# Side-chain requirements for an antibody Fv against a Pseudomonas propanediol utilization protein

The site on this Pseudomonas propanediol utilization protein posed a problem of mixed chemistry. Its strands and loops set charged and polar groups among aliphatic and aromatic side chains, so a binder had to cover nonpolar surface while compensating polar groups for the water they lost. All structures and binding effects described here were computed, not measured.

Target sequence: MSNTILVEVTGNHRSGTAAKSGKPYCMFEAYVHLPNVPYPQKASFYAEMPNQVPSVGTYECDIIADVRDGRLSFDVDPRQGRRVNSAPAAKVS

Starting Fv: VH: QVQLQESGPGLVKPSQTLSLTCSFSGFSINAYYFNYGWIRQPSGKGLEWLAYINEKGETNYNPSLKSRLTISKDTSKNQVSLKITSVTAADTAVYFCARALFRRIDYWGQGTLVTVSS VL: DIQMTQSTSSLSASVGDRVTITCRASQRIKDAVAWYQQKPGKAVKLLIYYASLLESGVPSRFSGSGSGTDYTLTISSLQQEDFATYFCQQIYTKVATFGQGTKLEIK

Predicted complex (target, then binder):
């Protein structure tokens, strides 16, 4: 079993300019399927530009675990996820 | 193009076993993260979920009907089948094949009518 | 089990009308609602999921809204092909349950 979470990217996003830095940002919406939670949970994810928002779909995302200052954290990056629920790669067209 | 096609007997006598088959085209039933199954609709009534099976062969049944239902798959034929034992007139319905992603049904078959009558 | 109630069994409307169909869950379901269109002789079609997300290929005149226990499907400008029966479904639990359906008929 892989350490992955399924994430559904919705197509909704918002863009703007960060007040402190003046740099562009994009936040995009997805629904995350957490282990042992019976319903998906809505979350926001960061992208630098709107063209980096993944297309609408379901993605298998690796869980990135980190320990920093004695605290365990988990994160996923849907931009690095593998798109699923497509037709399988077929030898017939 | 994803398509689902039901095949069934049309008419079944009471106490017999009803057998249904769904043929899938445009994708493989081994694709991950989908459930495949059956929904029925008696005439003039609502929809009733019957069973799902996933790519690993794990099954889920409607608890109210569980003792009479068997869902199975045949990967080589890309087919999913349902059996309902000991049928009565209450099992008369249109039977739909379904593919579900996270419980929503993104593809349905056109449905096949099964009548239980002596 | 979570019951889904569509209190209106049929609606009459004309082409161009704005139509709203409602669905109520017996408990809070955190937007876990799907909407379906059923026409005789055709496969049932998924329209909306997670209460408000439009399925790919569904015309933009369809929309969904609601929260908690109360959810709606809206058709903003009814077309002739939209006369059908509409069902809601809770997708909150693995035991799928559906509303009774609302038949949309030509006036």
């Amino acid at each position: 079993m892989s350490n992955t979470i399924l994430v559904e990217v919705t197509g909704n996003h918002r863009s703007g300019t960060a007040a402190k830095s003046g740099k562009p940002y994009c936040m995009f919406e997805a629904y995350v399927h957490l282990p042992n939670v019976p319903y998906p949970q809505k979350a926001s994810f960061y992208a630098e530009m709107p063209n980096q928002v993944p297309s609408v779909g379901t993605y298998e995302c690796d869980i990135i675990a980190d320990v920093r200052d004695g605290r365990l954290s988990f994160d996923v990056d849907p931009r690095q996820g593998r798109r699923v629920n497509s037709a399988p790669a077929a030898k017939v067209s | 193009q994803v398509q689902l096609q039901e095949s069934g007997p049309g008419l079944v006598k009471p106490s017999q076993t009803l057998s249904l088959t769904c043929s899938f085209s445009g994708f493989s039933i081994n694709a991950y993260y989908f459930n495949y199954g059956w929904i029925r609709q008696p005439s003039g009534k609502g929809l009733e979920w019957l069973a799902y099976i996933n790519e690993k062969g794990e099954t889920n049944y409607n608890p109210s009907l569980k003792s009479r239902l068997t869902i199975s798959k045949d990967t080589s034929k890309n087919q999913v089948s349902l059996k309902i034992t000991s049928v009565t007139a209450a099992d008369t319905a249109v039977y739909f094949c379904a593919r579900a992603l996270f419980r929503r049904i993104d593809y349905w078959g056109q449905g096949t009518l099964v009548t239980v009558s002596s | 089990d979570i019951q889904m109630t569509q209190s209106t069994s049929s609606l009459s409307a004309s082409v161009g009308d704005r139509v709203t169909i409602t669905c109520r869950a017996s408990q809070r379901i955190k937007d876990a609602v799907a909407w379906y269109q059923q026409k005789p002789g055709k496969a049932v079609k998924l329209l909306i999921y997670y209460a408000s997300l439009l399925e790919s290929g569904v015309p933009s005149r369809f929309s969904g809204s609601g929260s908690g226990t109360d959810y709606t499907l809206t058709i903003s400008s009814l077309q002739q092909e939209d006369f059908a029966t509409y069902f809601c479904q809770q997708i909150y639990t693995k035991v799928a349950t559906f509303g009774q359906g609302t038949k949309l008929e030509i006036k």

Heavy- and light-chain residues carry the prefixes H: and L:, target residues carry none, and numbering is sequential along each chain. Each mutant was made from, and compared with, the best design so far, termed the baseline.

## H:Y32→K and L:K30→R

After H:Y32→K and L:K30→R, the modelled interface was plausibly more stable. In CDR-L1, the arginine still lay against Y39 but lacked the lysine's hydrogen bond to it. Neither residue at H:32, in CDR-H1, held a steady contact, although neighbouring H:A31 now met A87. These contacts did not explain the gain or assign it to either mutation. Both were carried forward.

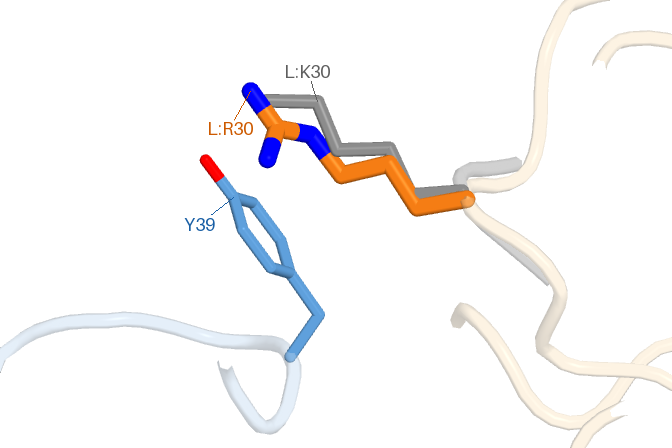
L:K30→R is shown beside Y39, with the old side chain gray, the new one orange and the target blue. Throughout, dashed lines are the polar contacts of just the one model drawn; the text goes by what most predictions agree on, which may be fewer bonds.

## L:L53→V

L:L53→V was predicted to improve binding greatly. Leucine at this CDR-L2 position had touched only T10, whereas valine also reached Y31. The pose shifted, and H:K32 gained a salt bridge with E60 and a backbone hydrogen bond to N85, while H:A31 left A87. The smaller side chain may have let the Fv settle closer to the strands. This mutant became the baseline.

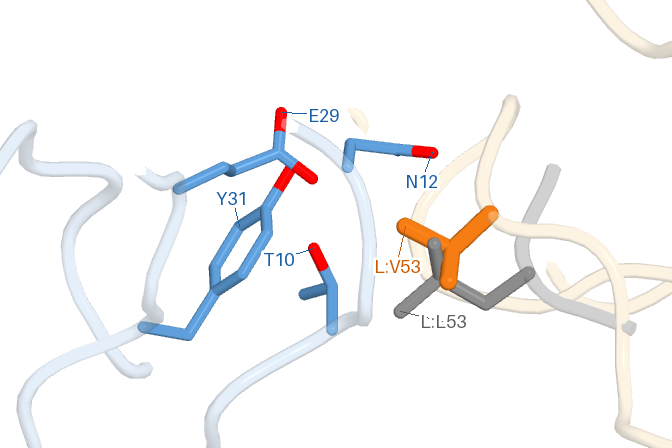
L:L53→V is shown with T10, N12, E29 and Y31.

## L:Y50→E

Modelling suggested that L:Y50→E loosened binding severely. The CDR-L2 tyrosine had hydrogen-bonded to E8 and rested against E8, Y31, Y39 and P40. The mutant could not be placed reliably, but losing the ring and bringing a carboxylate near E8 were both likely penalties. The tyrosine was kept.

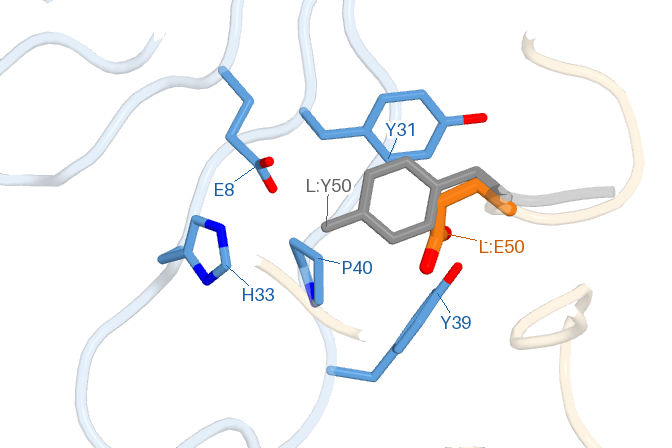
L:Y50→E is overlaid on the baseline pose beside E8, Y31, H33, Y39 and P40.

## H:Y33→T and L:Y50→D

With H:Y33→T and L:Y50→D, the interface was expected to be far less stable. Besides replacing L:Y50 with an acid, the pair removed a CDR-H1 ring that had covered L6 and V84 and hydrogen-bonded to E60. No dependable pose emerged, and the separate cost of threonine remained unknown. Neither mutation was retained.

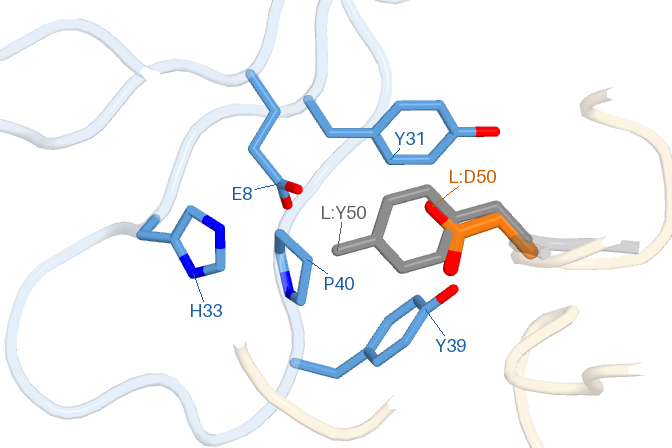
L:Y50→D is overlaid on the baseline pose among E8, Y31, H33, Y39 and P40.

## H:F102→P

H:F102→P weakened predicted binding. The CDR-H3 phenylalanine had spanned the strand residues L6, E8, H33 and T58; proline kept only L6 and H33. In the shifted pose, H:Y33 gained a hydrogen bond to T4 and H:K32 lost its bond to N85. Proline probably covered too little of this patch, and the baseline stood.

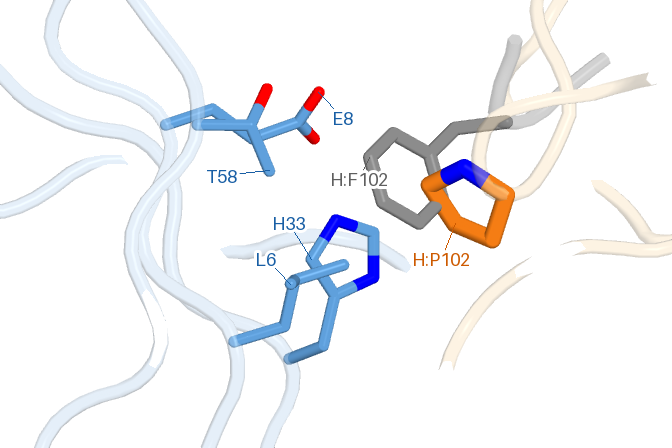
H:F102→P is shown with L6, E8, H33 and T58.

## H:F102→L

The modelled complex suggested that H:F102→L loosened binding. Leucine reached L6, E8 and H33 but missed T58. The Fv moved, breaking the links from H:K32 to E60 and N85, and new polar contacts from H:R104 and L:D31 did not compensate. Hydrophobicity alone apparently could not replace the broad, flat ring, which was retained.

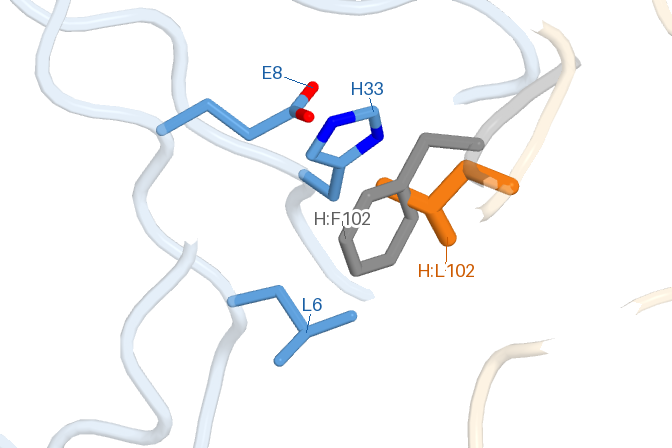
H:F102→L is shown near L6, E8 and H33, with the baseline laid onto the mutant's pose.

## H:K32→Y

After H:K32→Y, the computed interface was plausibly as stable as before. The restored tyrosine only grazed N85, giving up the hydrogen bond there and the E60 salt bridge, while H:F34 met N85 and L:D31 engaged Y31. The lysine's contacts thus seemed replaceable, but without a gain the baseline kept H:K32.

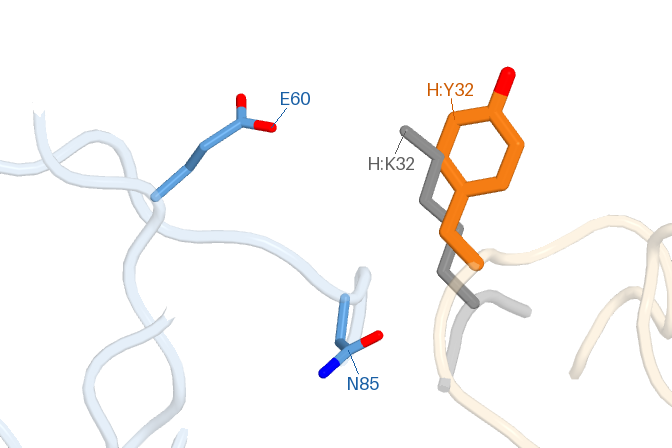
H:K32→Y is shown with E60 and N85.

## H:R103→Y

H:R103→Y was predicted to weaken binding. The CDR-H3 arginine had donated a hydrogen bond to the backbone of P38, whereas tyrosine found no lasting contact. The pose also shifted, costing H:K32 its bond to N85. A long, flexible donor probably reached the loop carbonyl more easily than a rigid ring could. Arginine stayed.

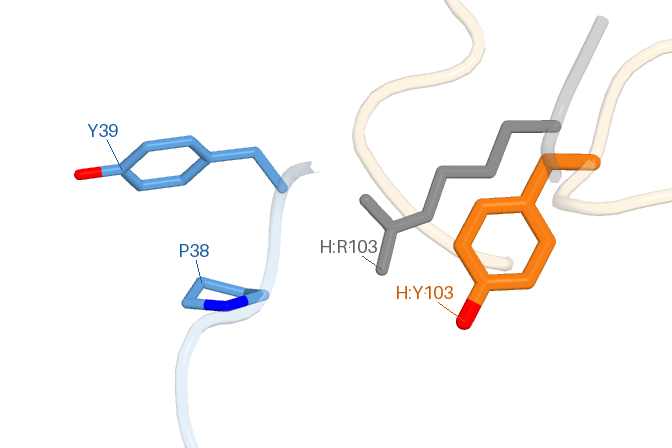
H:R103→Y is shown beside P38 and Y39.

## L:V53→I

The model indicated that L:V53→I loosened binding greatly. Isoleucine kept T10 but lost Y31, and the altered pose separated H:K32 from E60 and N85. Isoleucine shares valine's β-branching but matches leucine in size, so small volume seemed the likelier source of valine's advantage. The baseline was unchanged.

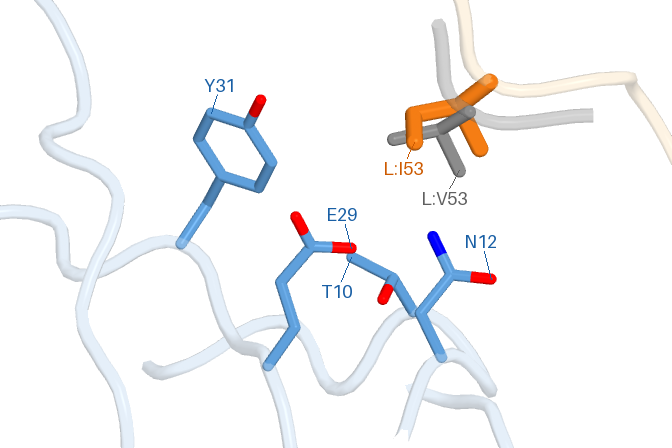
L:V53→I is shown with T10, N12, E29 and Y31.

## L:A32→G

The predicted interface after L:A32→G was plausibly more stable. Alanine in CDR-L1 had leaned on Y39, whereas glycine hydrogen-bonded to it through the backbone. Adjacent L:D31 gained hydrogen bonds to Y31 and Y39 and packed against Y31, although the salt bridge from H:K32 to E60 disappeared. Removing the methyl group may have let the loop approach both tyrosines. This mutant became the baseline.

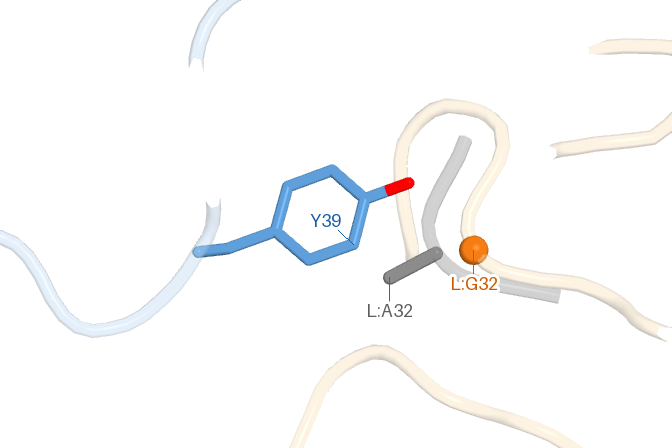
L:A32→G is shown beside Y39.

## H:F102→V and H:R103→Y

Together, H:F102→V and H:R103→Y weakened computed binding. Of the phenylalanine's partners, valine kept only H33, and tyrosine merely brushed P38 where arginine had bonded. The shifted pose restored the E60 salt bridge but broke hydrogen bonds from L:R30 to Q41 and from L:D31 to Y39. Either mutation could have contributed, and neither was kept.

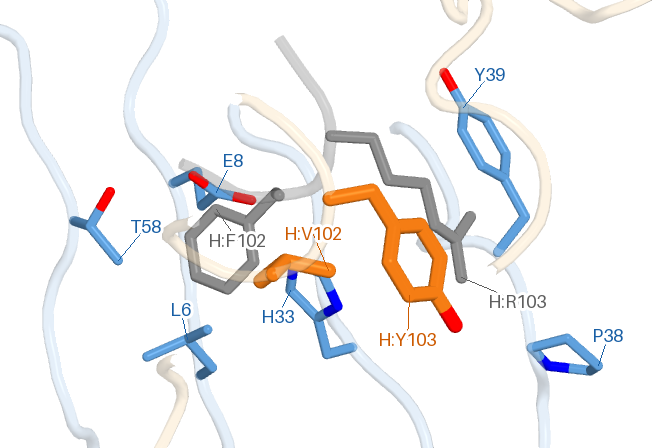
H:F102→V and H:R103→Y are shown with L6, E8, H33, P38, Y39 and T58.

## L:D31→P and L:Y50→I

Modelling suggested that L:D31→P with L:Y50→I loosened binding severely. The pair removed the side chains that had hydrogen-bonded to Y31, Y39 and E8, and proline may also have constrained CDR-L1. With no trustworthy pose, the loss could not be traced further. The baseline stood.

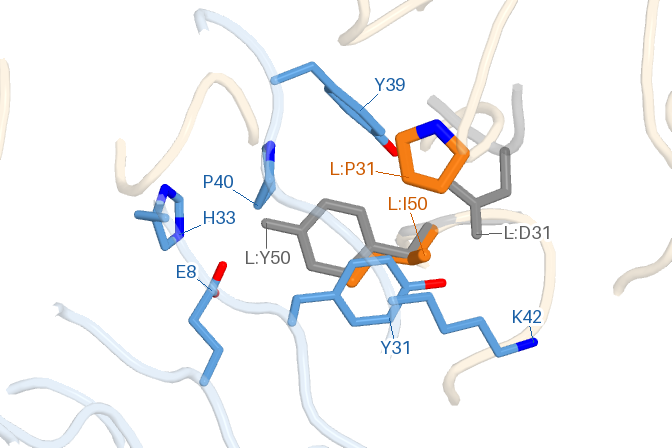
L:D31→P and L:Y50→I are overlaid on the baseline pose near E8, Y31, H33, Y39, P40 and K42.

## H:L101→F and H:F102→Y

After H:L101→F and H:F102→Y, the modelled interface was plausibly less stable. Leucine had scarcely reached T58, whereas H:F101 lay against E8 and T58. H:Y102 kept H33 and bonded to the P38 backbone but relinquished L6, E8 and T58. The adjacent CDR-H3 rings may have competed for one patch, though their effects were not separated. Both mutations were dropped.

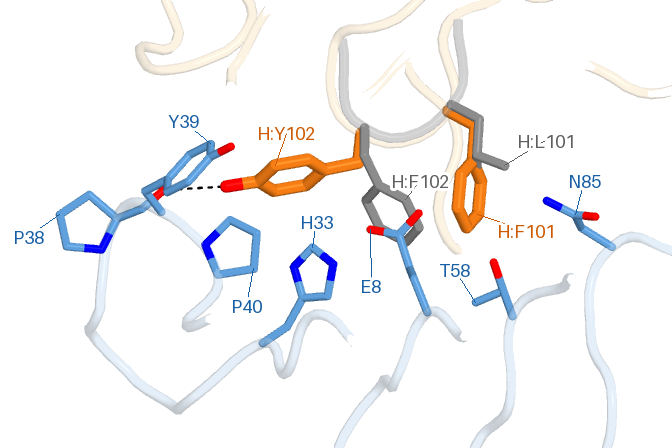
H:L101→F and H:F102→Y are shown with E8, H33, P38, Y39, P40, T58 and N85.

## H:R99→Q and L:S56→W

H:R99→Q with L:S56→W had essentially no effect on predicted binding. Neither residue at H:99, in CDR-H3, engaged the target steadily. In CDR-L2, tryptophan reached A87 and P88 where serine had held no stable contact, but the pose shifted and H:F102 exchanged L6, E8 and T58 for Y39. Gains and losses may have cancelled, and the baseline was retained.

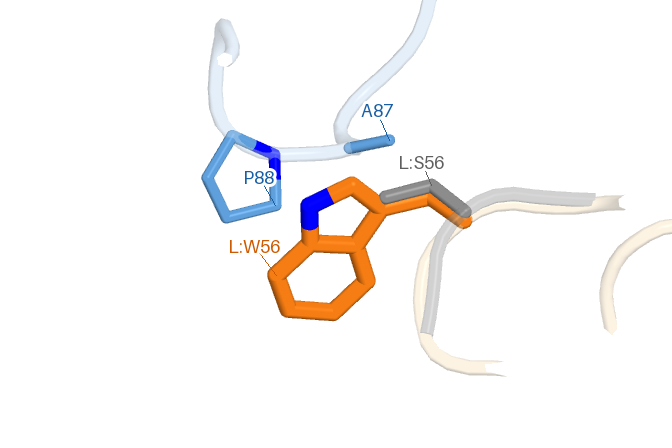
L:S56→W is shown beside A87 and P88, with the baseline laid onto the mutant's pose.

## L:Y50→L

The modelled complex suggested that L:Y50→L loosened binding. Leucine still touched E8 and Y31 but lost Y39, P40 and the hydrogen bond to E8. As the pose moved, H:F102 also left L6 and T58. A nonpolar side chain apparently supplied part of what tyrosine offered, consistent with a milder penalty than glutamate incurred. Tyrosine was kept.

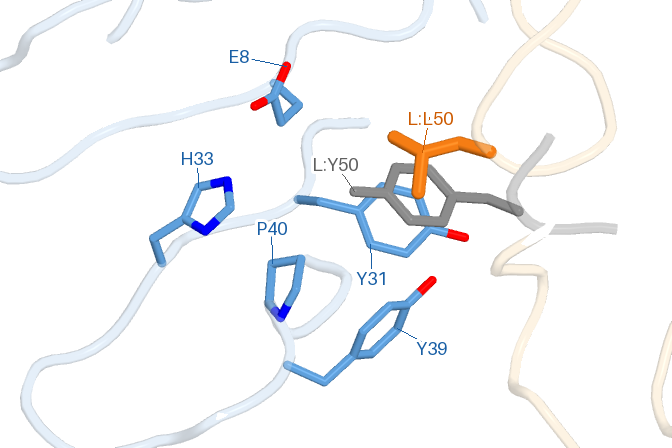
L:Y50→L is shown with E8, Y31, H33, Y39 and P40.

## H:Y32→K, L:K30→R, L:A32→G and L:L53→V combined

The best design carried these four mutations. It had a confidently modelled interface and was predicted to bind far better than the starting Fv.

Final Fv: VH: QVQLQESGPGLVKPSQTLSLTCSFSGFSINAKYFNYGWIRQPSGKGLEWLAYINEKGETNYNPSLKSRLTISKDTSKNQVSLKITSVTAADTAVYFCARALFRRIDYWGQGTLVTVSS VL: DIQMTQSTSSLSASVGDRVTITCRASQRIRDGVAWYQQKPGKAVKLLIYYASVLESGVPSRFSGSGSGTDYTLTISSLQQEDFATYFCQQIYTKVATFGQGTKLEIK

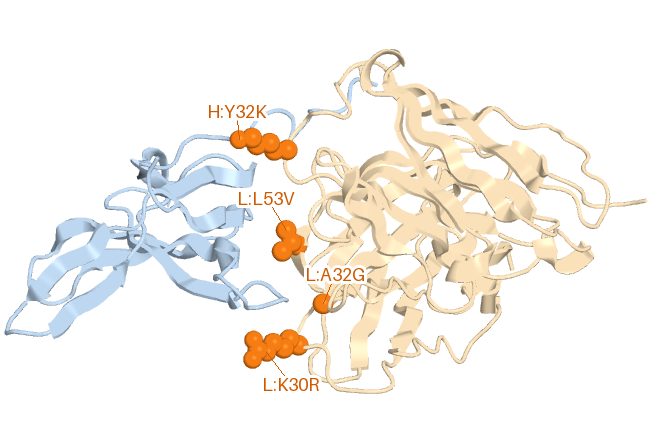
The final complex is shown with the target pale blue, the binder pale orange and the side chains that differ from the start as orange spheres.

The predictions favored two aromatic anchors around E8: phenylalanine at H:102, spanning L6, H33 and T58, and tyrosine at L:50, bonding to E8 while covering Y31, Y39 and P40. They also favored arginine at H:103 for the P38 backbone, compact valine at L:53 against T10, and glycine at L:32 beside Y39, with L:D31 bonding to both target tyrosines. H:Y33 against L6, E60 and V84, H:R104 paired with E8, and L:R30 and L:Y92 on Y39 completed the interface, although none was varied alone.

The models disfavored acidic or aliphatic replacements at L:50, smaller side chains at H:102, tyrosine at H:103, and leucine or isoleucine at L:53. Position H:32 accepted either lysine or tyrosine, and added peripheral contacts brought no predicted benefit when the central rings lost theirs.